# Substitutions in a minibinder against an HTH cro/C1-type domain-containing protein

The target was a protein containing a cro/C1-type helix-turn-helix (HTH) domain. Its site comprised helices and a connecting loop, with hydrophobic side chains flanked by charged ones.

Target sequence: MAKTLSTLTEALLETADDMHSVGLMGDDTYRKITVRHLGPDAPPTAAPITPDEIRGVREEAHLSQAALAKYLNLTTGYVSQLERGTKQAKGPALALLNVIRRKGIEVVQ

Starting minibinder, 72 residues: MSEEEKMRLIMEIVMYYLGKIEKSKTYRDHRFYMNLFAIELFSQPYLSFKEKQKGVEMFFEGLEEIDRRRNQ

Backbone model:
């Protein structure tokens, strides 16, 4: 049974979710907070995105690598590297990719 | 602004709102000051997105410390 969280803990978790969802909090910081208060087995709300998931997001949106690169303010070559796994998505690109993955193509309309 | 001036500004904002939260007792007041922190930090004209993210990180480290100390 989950124990009732303190008023401070409840507030900080909701605020962290808000800030993480809009990309203002990085994945490392968010994971540290959620693990501390919800435990290591709690499902992550913003998991790292895999190369296959990046390609899936792009193909589901019917975008070329060049088009996706423009949306993310990246080069086409960098998007290719992300999809091949030779680079890892970080920072704002990771946040936006996770938003698109979670909410689908509607988020860009 | 220099990098030192930006960090000082971030720390000043962080510490101000952490102080308000430390003195507050209700969920509503906690959320109120956390939201005001976000508004003030993101309204800063000379801080980059990464610098604002750093401020968020510092703020939450402070919240965790308050939570830890208060649960004695």
């Amino acid at each position: 049974m989950a124990k009732t969280l303190s008023t401070l803990t409840e507030a900080l978790l909701e605020t962290a979710d808000d800030m993480h969802s809009v990309g203002l909090m990085g994945d490392d910081t968010y994971r540290k907070i959620t693990v501390r208060h919800l435990g290591p087995d709690a499902p992550p709300t913003a998991a790292p995105i895999t190369p296959d998931e990046i390609r899936g997001v792009r193909e589901e949106a019917h975008l070329s690598q060049a088009a996706l690169a423009k949306y993310l303010n990246l080069t086409t070559g960098y998007v290719s590297q992300l999809e091949r796994g030779t680079k890892q998505a970080k920072g704002p690109a990771l946040a936006l990719l996770n938003v698109i993955r979670r909410k689908g193509i509607e988020v860009v309309q | 602004m220099s990098e030192e001036e930006k960090m000082r500004l971030i720390m000043e904002i962080v510490m101000y709102y952490l102080g308000k939260i430390e003195k507050s007792k209700t969920y509503r007041d906690h959320r109120f000051y956390m939201n005001l922190f976000a508004i003030e930090l993101f309204s800063q004209p000379y801080l980059s997105f990464k610098e604002k993210q750093k401020g968020v990180e510092m703020f939450f480290e402070g919240l965790e410390e308050i939570d830890r100390r208060r649960n004695q």

All structures and effects on binding were computed predictions, not measurements. Each design modified the binder that led at the time, called the running best.

## Phenylalanine 60 to leucine, leucine 63 to phenylalanine, isoleucine 66 to leucine

This design scored below the start. Phe60 had nestled among target Leu12, Thr15, Ala16, Met19, Met25 and Ile33, while Leu63 met target Leu12 and Ile66 met target Leu8. The variant could not be placed reliably, suggesting that shape mattered as well as hydrophobicity.

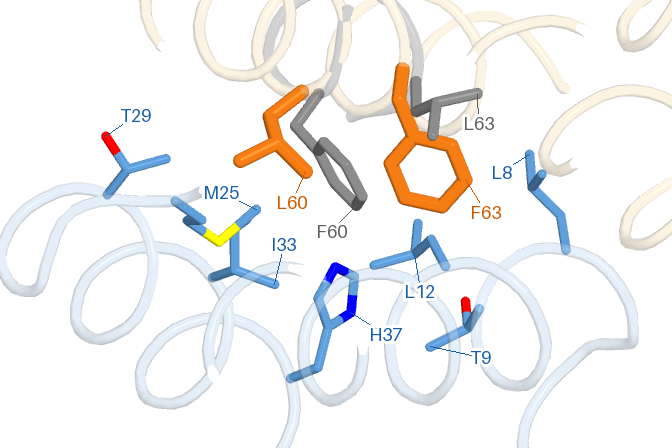
Leu60 and Phe63 (orange) overlaid on the earlier pose, with old side chains gray and target residues, including Leu12 and Ile33, blue. Only one of the repeated predictions is pictured each time, with dashes for its possible hydrogen bonds; some don't hold up in repeat predictions, and the text doesn't count them.

## Arginine 31 to histidine

Histidine came out behind in the prediction. Arg31 had formed a salt bridge with target Asp18 and a hydrogen bond with target Thr15. No dependable pose emerged, but a shorter, mostly neutral histidine would probably struggle to replace both.

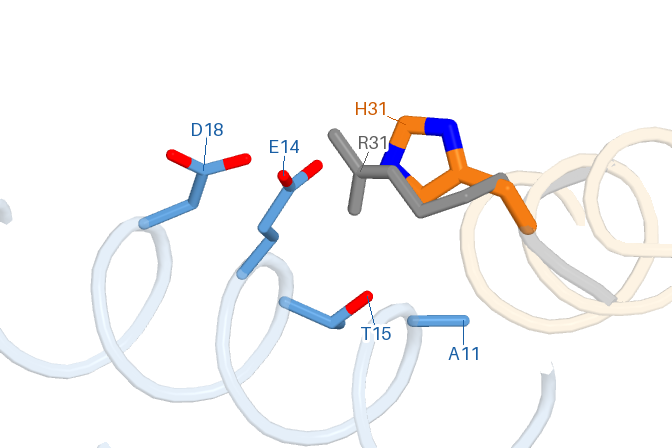
His31 overlaid on the earlier pose near target Thr15 and Asp18.

## Glutamate 57 to threonine

This substitution scored about level with the running best and was not kept. Both side chains only grazed target Thr29, so little was apparently at stake.

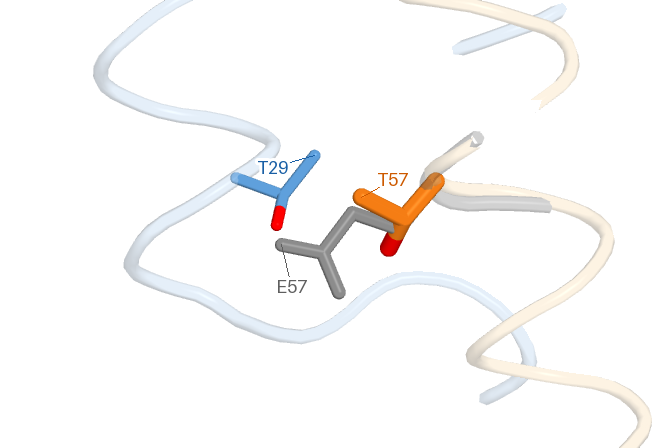
Glutamate 57 to threonine beside target Thr29.

## Methionine 34 to phenylalanine

The calculation disfavored phenylalanine here. Met34 had rested against target Ala11, Leu12 and Thr15. The variant's placement was uncertain; a rigid ring may have fitted this helical surface less readily than flexible methionine.

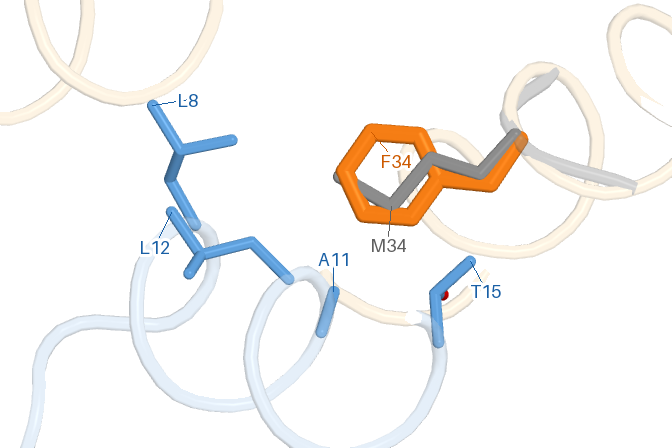
Phe34 overlaid on the earlier pose near target Ala11, Leu12 and Thr15.

## Phenylalanine 49 to tyrosine

Tyrosine scored above the start, making this design the running best. Packing against target Leu24 gave way to a hydrogen bond with the target's Gly23 backbone, presumably through the added hydroxyl. Binder Gln53 moved its hydrogen bond from that backbone to target Leu24's and gained contact with target Met25, while binder Ala38 reached target Met19.

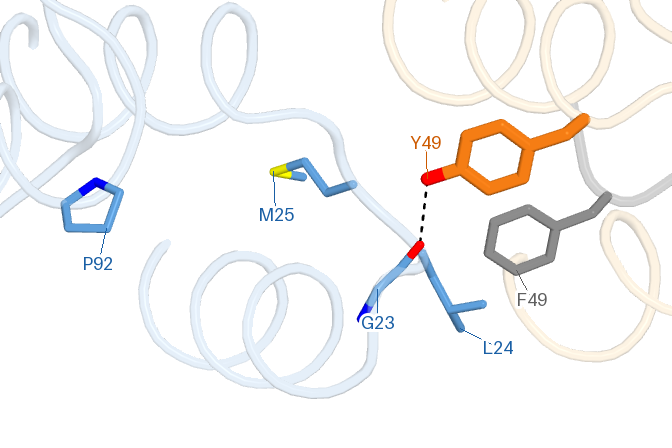
Phenylalanine 49 to tyrosine beside target Gly23 and Leu24.

## Tyrosine 27 to serine, valine 56 to leucine, phenylalanine 60 to leucine

Together these scored far below the running best. Tyr27 had covered target Thr7, Glu10 and Ala11, while Val56 and Phe60 shared target Met19. Removing two rings plausibly cost packing, though no reliable pose showed this.

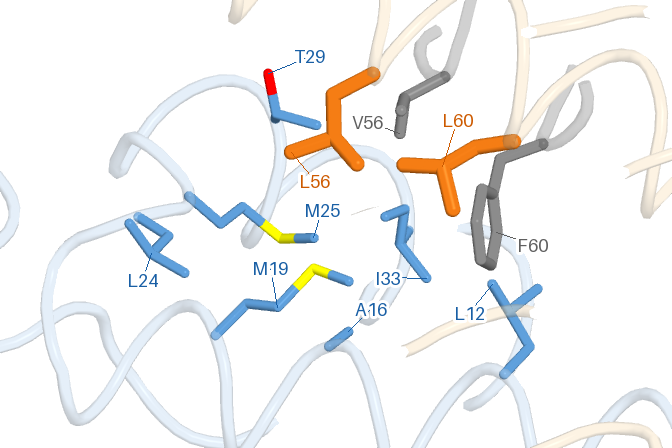
Leu56 and Leu60 substitutions near target Met19, Met25 and Ile33.

## Phenylalanine 60 to valine

Valine came out far behind in the prediction. It still touched target Leu12 and Ile33 but no longer reached Thr15, Ala16, Met19 or Met25, probably leaving the hydrophobic patch underfilled. Binder Leu63 also lost contact with target Leu12.

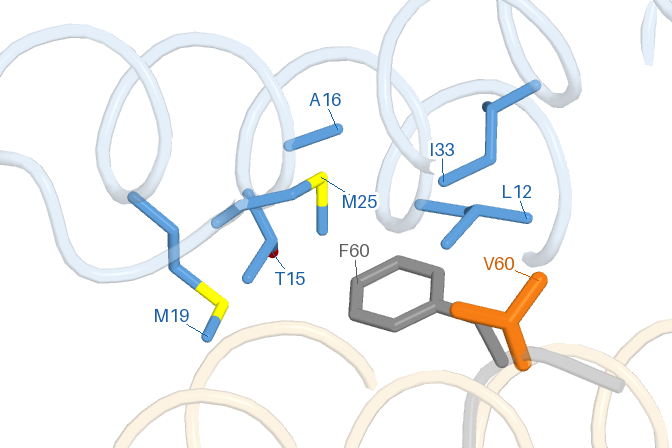
Phenylalanine 60 to valine among target Leu12, Met19 and Ile33.

## Histidine 30 to phenylalanine, glutamine 53 to leucine

The calculation favored this pair, and both were carried forward. Phe30 retained contact with target Thr7 and Leu8 and added Ala11. Leu53 gave up hydrogen bonds to the target loop's backbone and lay against its Leu24 and Met25. Binder Glu57 gained a salt bridge with target Lys32. Broader nonpolar contact from either substitution could explain the gain.

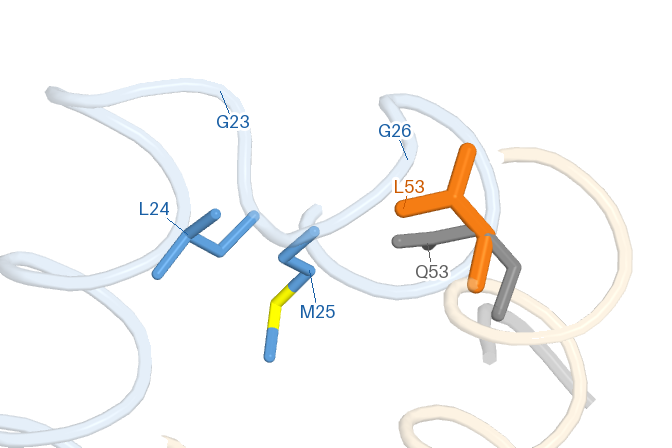
Glutamine 53 to leucine beside target Leu24 and Met25.

## Glutamate 61 to leucine, glutamate 64 to phenylalanine, aspartate 67 to glutamate

This design came out ahead in the prediction and became the running best. Leu61 surrendered salt bridges to target Lys32 and Arg36. Phe64 also gave up a bridge to target Arg36, but packed against it, Ile33 and His37, with a backbone hydrogen bond to that arginine.

The longer Glu67 now paired with target Arg36 and reached Leu12 and His37. The charge pairing thus seemed to move along the binder helix, freeing position 64 for packing, although no substitution was tested alone.

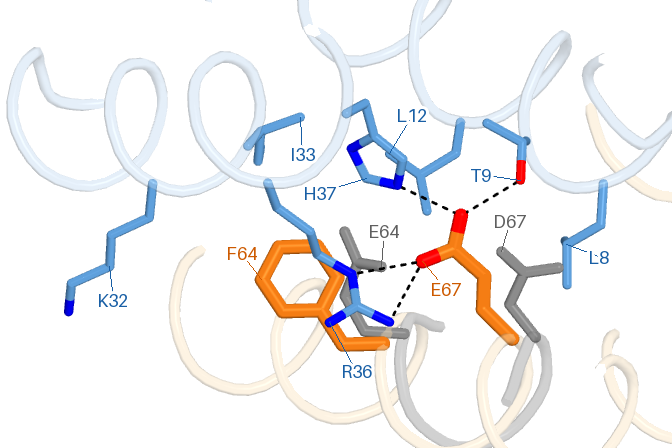
Phe64 and Glu67 substitutions near target Ile33, Arg36 and His37.

## Arginine 31 to tyrosine, phenylalanine 64 to glutamine, glutamate 67 to aspartate

The calculation strongly disfavored this combination. Arg31 had paired with target Glu14 and Asp18, while Phe64 and Glu67 engaged target Arg36 and His37. Lost charge, ring surface or reach could each have mattered, and the new pose was unresolved.

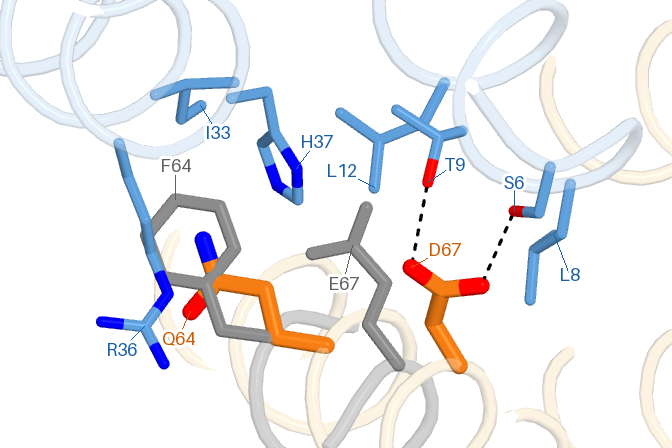
Gln64 and Asp67 substitutions near target Arg36 and His37.

## Leucine 53 to glutamate, leucine 63 to alanine

These substitutions scored below the running best. Glu53 left target Leu24 and Met25 to hydrogen-bond with Thr29 and the Gly26 backbone, while Ala63 still touched target Leu12. The binder shifted, and its new contacts apparently failed to repay the lost packing.

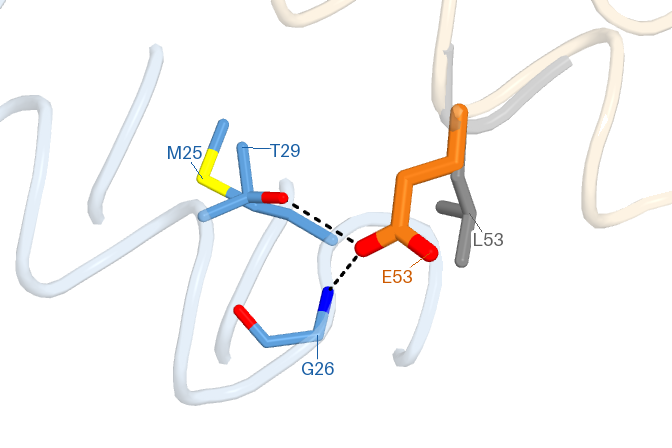
Glu53 near target Gly26 and Thr29, with the old binder overlaid on the new pose.

## Alanine 38 to asparagine, phenylalanine 42 to arginine, phenylalanine 60 to tryptophan

This design fell far behind in the prediction. Ala38 had touched target Met19, and Phe42 target Leu24. Polar replacements may have suited those partners poorly, or tryptophan may have crowded Phe60's space; no trustworthy pose separated these possibilities.

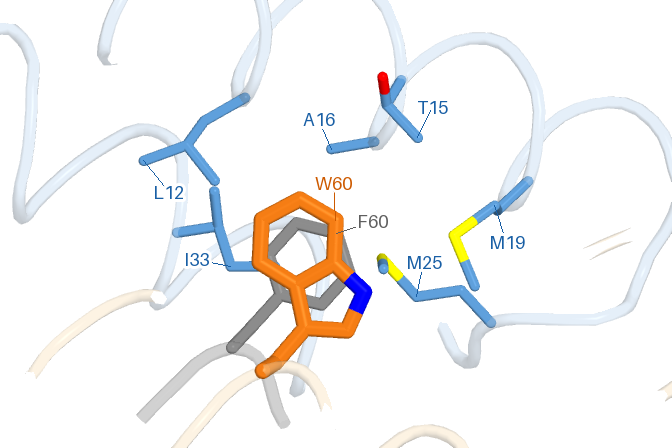
Phenylalanine 60 to tryptophan among target Leu12, Met19 and Ile33.

## Glutamate 67 to histidine

Histidine scored far below the running best. It hydrogen-bonded to target Ser6 and Thr9 but lost the Arg36 salt bridge and the contacts with Leu8, Leu12 and His37. The binder moved and shed packing on the target loop, suggesting that glutamate had helped orient it.

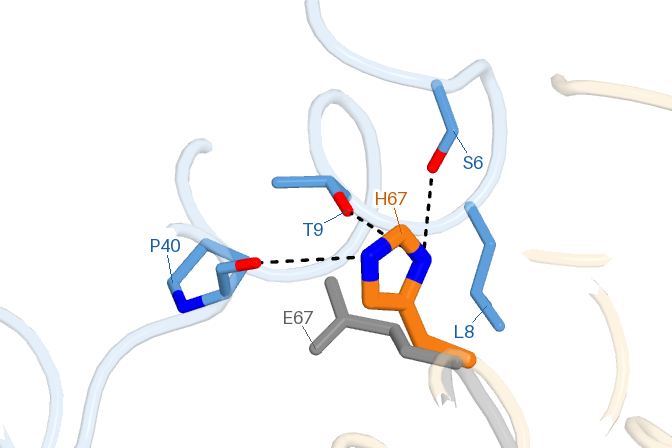
His67 near target Ser6 and Thr9, with the old binder overlaid on the new pose.

## Phenylalanine 64 to aspartate

Aspartate was heavily disfavored by the calculation. It formed a salt bridge with target Arg36 but lost Ile33, and in the shifted pose binder Glu67 lost its own bridge to that arginine. The two carboxylates may have competed for one partner.

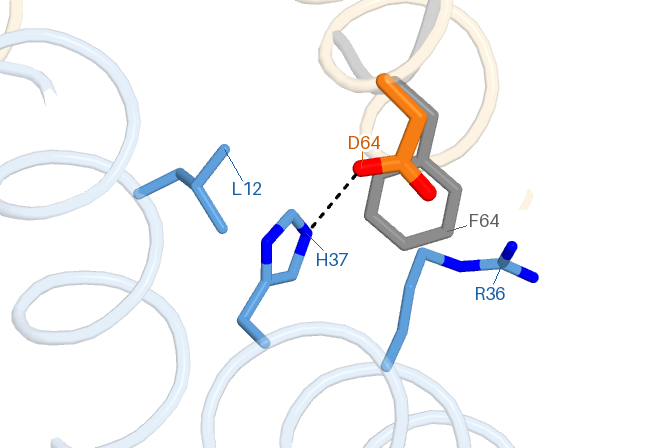
Asp64 near target Arg36 and His37, with the old binder overlaid on the new pose.

## Glutamate 67 to arginine

The charge reversal came out far behind in the prediction. Arg67 kept target Leu8 and Thr9 but lost Leu12, Arg36 and His37 as the pose changed. Like histidine, it lacked the negative charge this spot appeared to prefer.

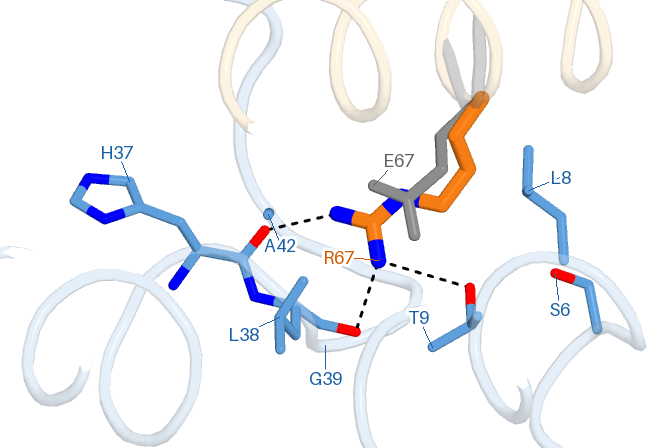
Arg67 near target Leu8 and Thr9, with the old binder overlaid on the new pose.

## Tyrosine 27 to phenylalanine, arginine 31 to tyrosine, phenylalanine 42 to tyrosine

This trio scored far below the running best. Tyr27 had hydrogen-bonded to target Glu14, Arg31 had bridged target Glu14 and Asp18, and Phe42 had covered target Leu24. Placement was unreliable, but the target's acidic patch plausibly lost its partners.

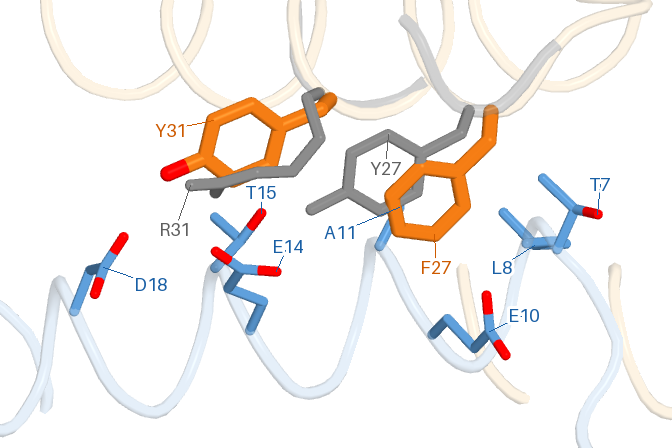
Phe27 and Tyr31 overlaid on the earlier pose near target Glu14 and Asp18.

## Isoleucine 21 to glycine

The calculation strongly disfavored glycine and gave no firm pose. Ile21 had only brushed target Leu8, so interface contacts did not explain the drop. Glycine may have destabilized the binder's first helix.

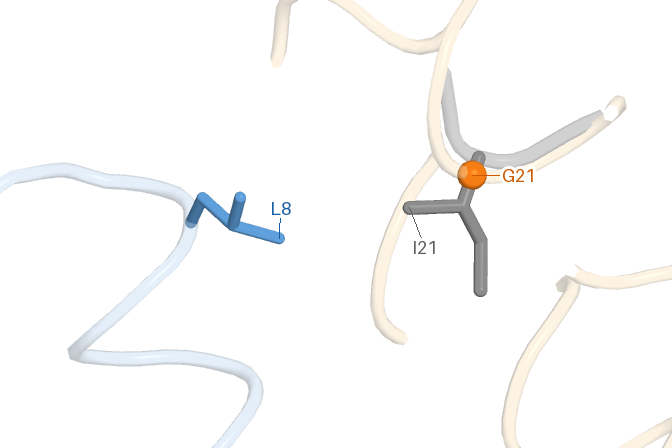
Gly21 overlaid on the earlier pose near target Leu8.

## Threonine 26 to serine, tyrosine 49 to phenylalanine, arginine 68 to threonine

This design came out roughly even in the prediction and was not retained. Binder positions 26 and 68 remained marginal neighbors of target Thr7 and Arg36, respectively. Phe49 lost the hydrogen bond to target Gly23, suggesting that this bond was dispensable in this setting.

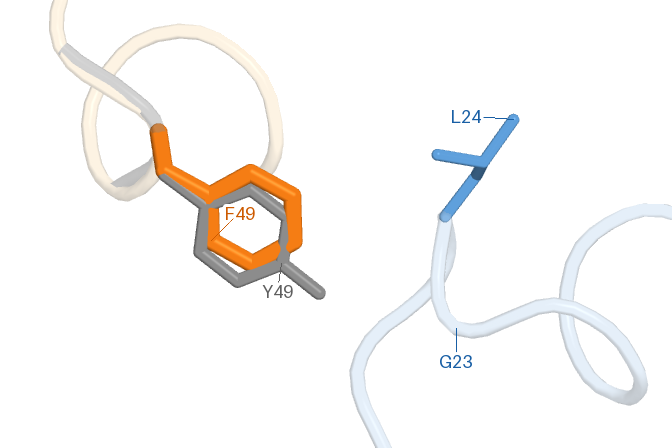
Phe49 near target Gly23 and Leu24, with the old binder overlaid on the new pose.

## Leucine 53 to lysine

Lysine scored far below the running best. It only skimmed the target loop where leucine had packed against Leu24 and Met25, and binder Ala38, Val56 and Glu57 also lost contacts. As with glutamate, a charge seemed ill suited here.

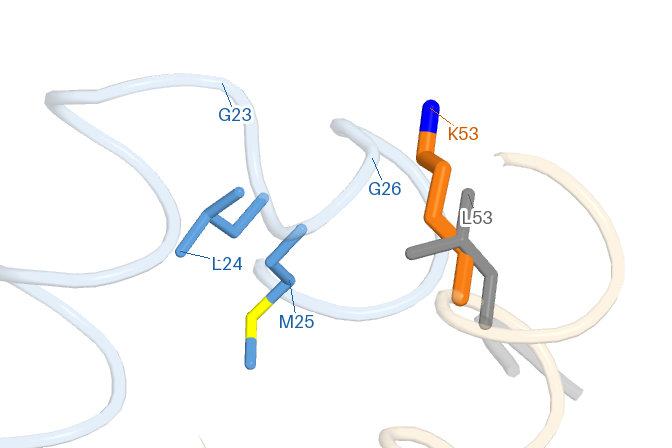
Leucine 53 to lysine beside target Leu24 and Met25.

## What the predictions favored

The overall best design scored far above the start. It carried the substitutions that introduced Phe30, Tyr49, Leu53, Leu61, Phe64 and Glu67.

Final sequence: MSEEEKMRLIMEIVMYYLGKIEKSKTYRDFRFYMNLFAIELFSQPYLSYKEKLKGVEMFFLGLFEIERRRNQ

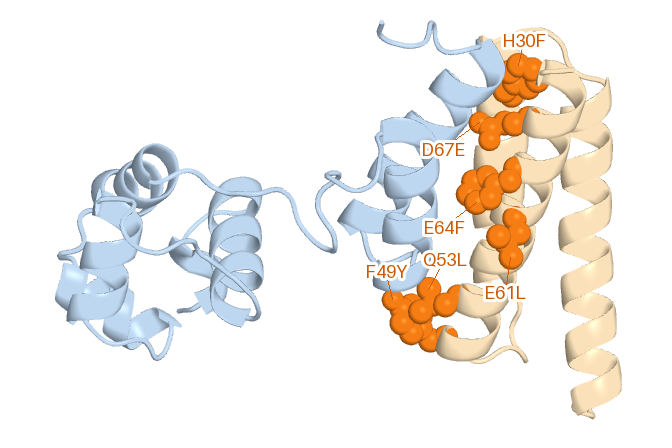
The final complex, with the target pale blue, the binder pale orange and substituted side chains as orange spheres.

The predictions favored a closely fitted hydrophobic center: binder Phe60 among target Leu12, Met19, Met25 and Ile33, with flexible binder Met34 alongside. Nonpolar Leu53 suited the target loop, and aromatic Phe64 suited target Ile33, Arg36 and His37. Evidence for binder Phe30 and Leu61 came only from combinations, and Tyr49's advantage seemed to depend on context.

Around that center, the calculation preferred long, complementary charges: binder Arg31 for target Glu14 and Asp18, and binder Glu67 for target Arg36. On the binder, it argued against shrinking Phe60, placing a rigid ring at 34, putting charge at 53 or aspartate at 64, removing the charges at 31 and 67, and introducing glycine at helical position 21.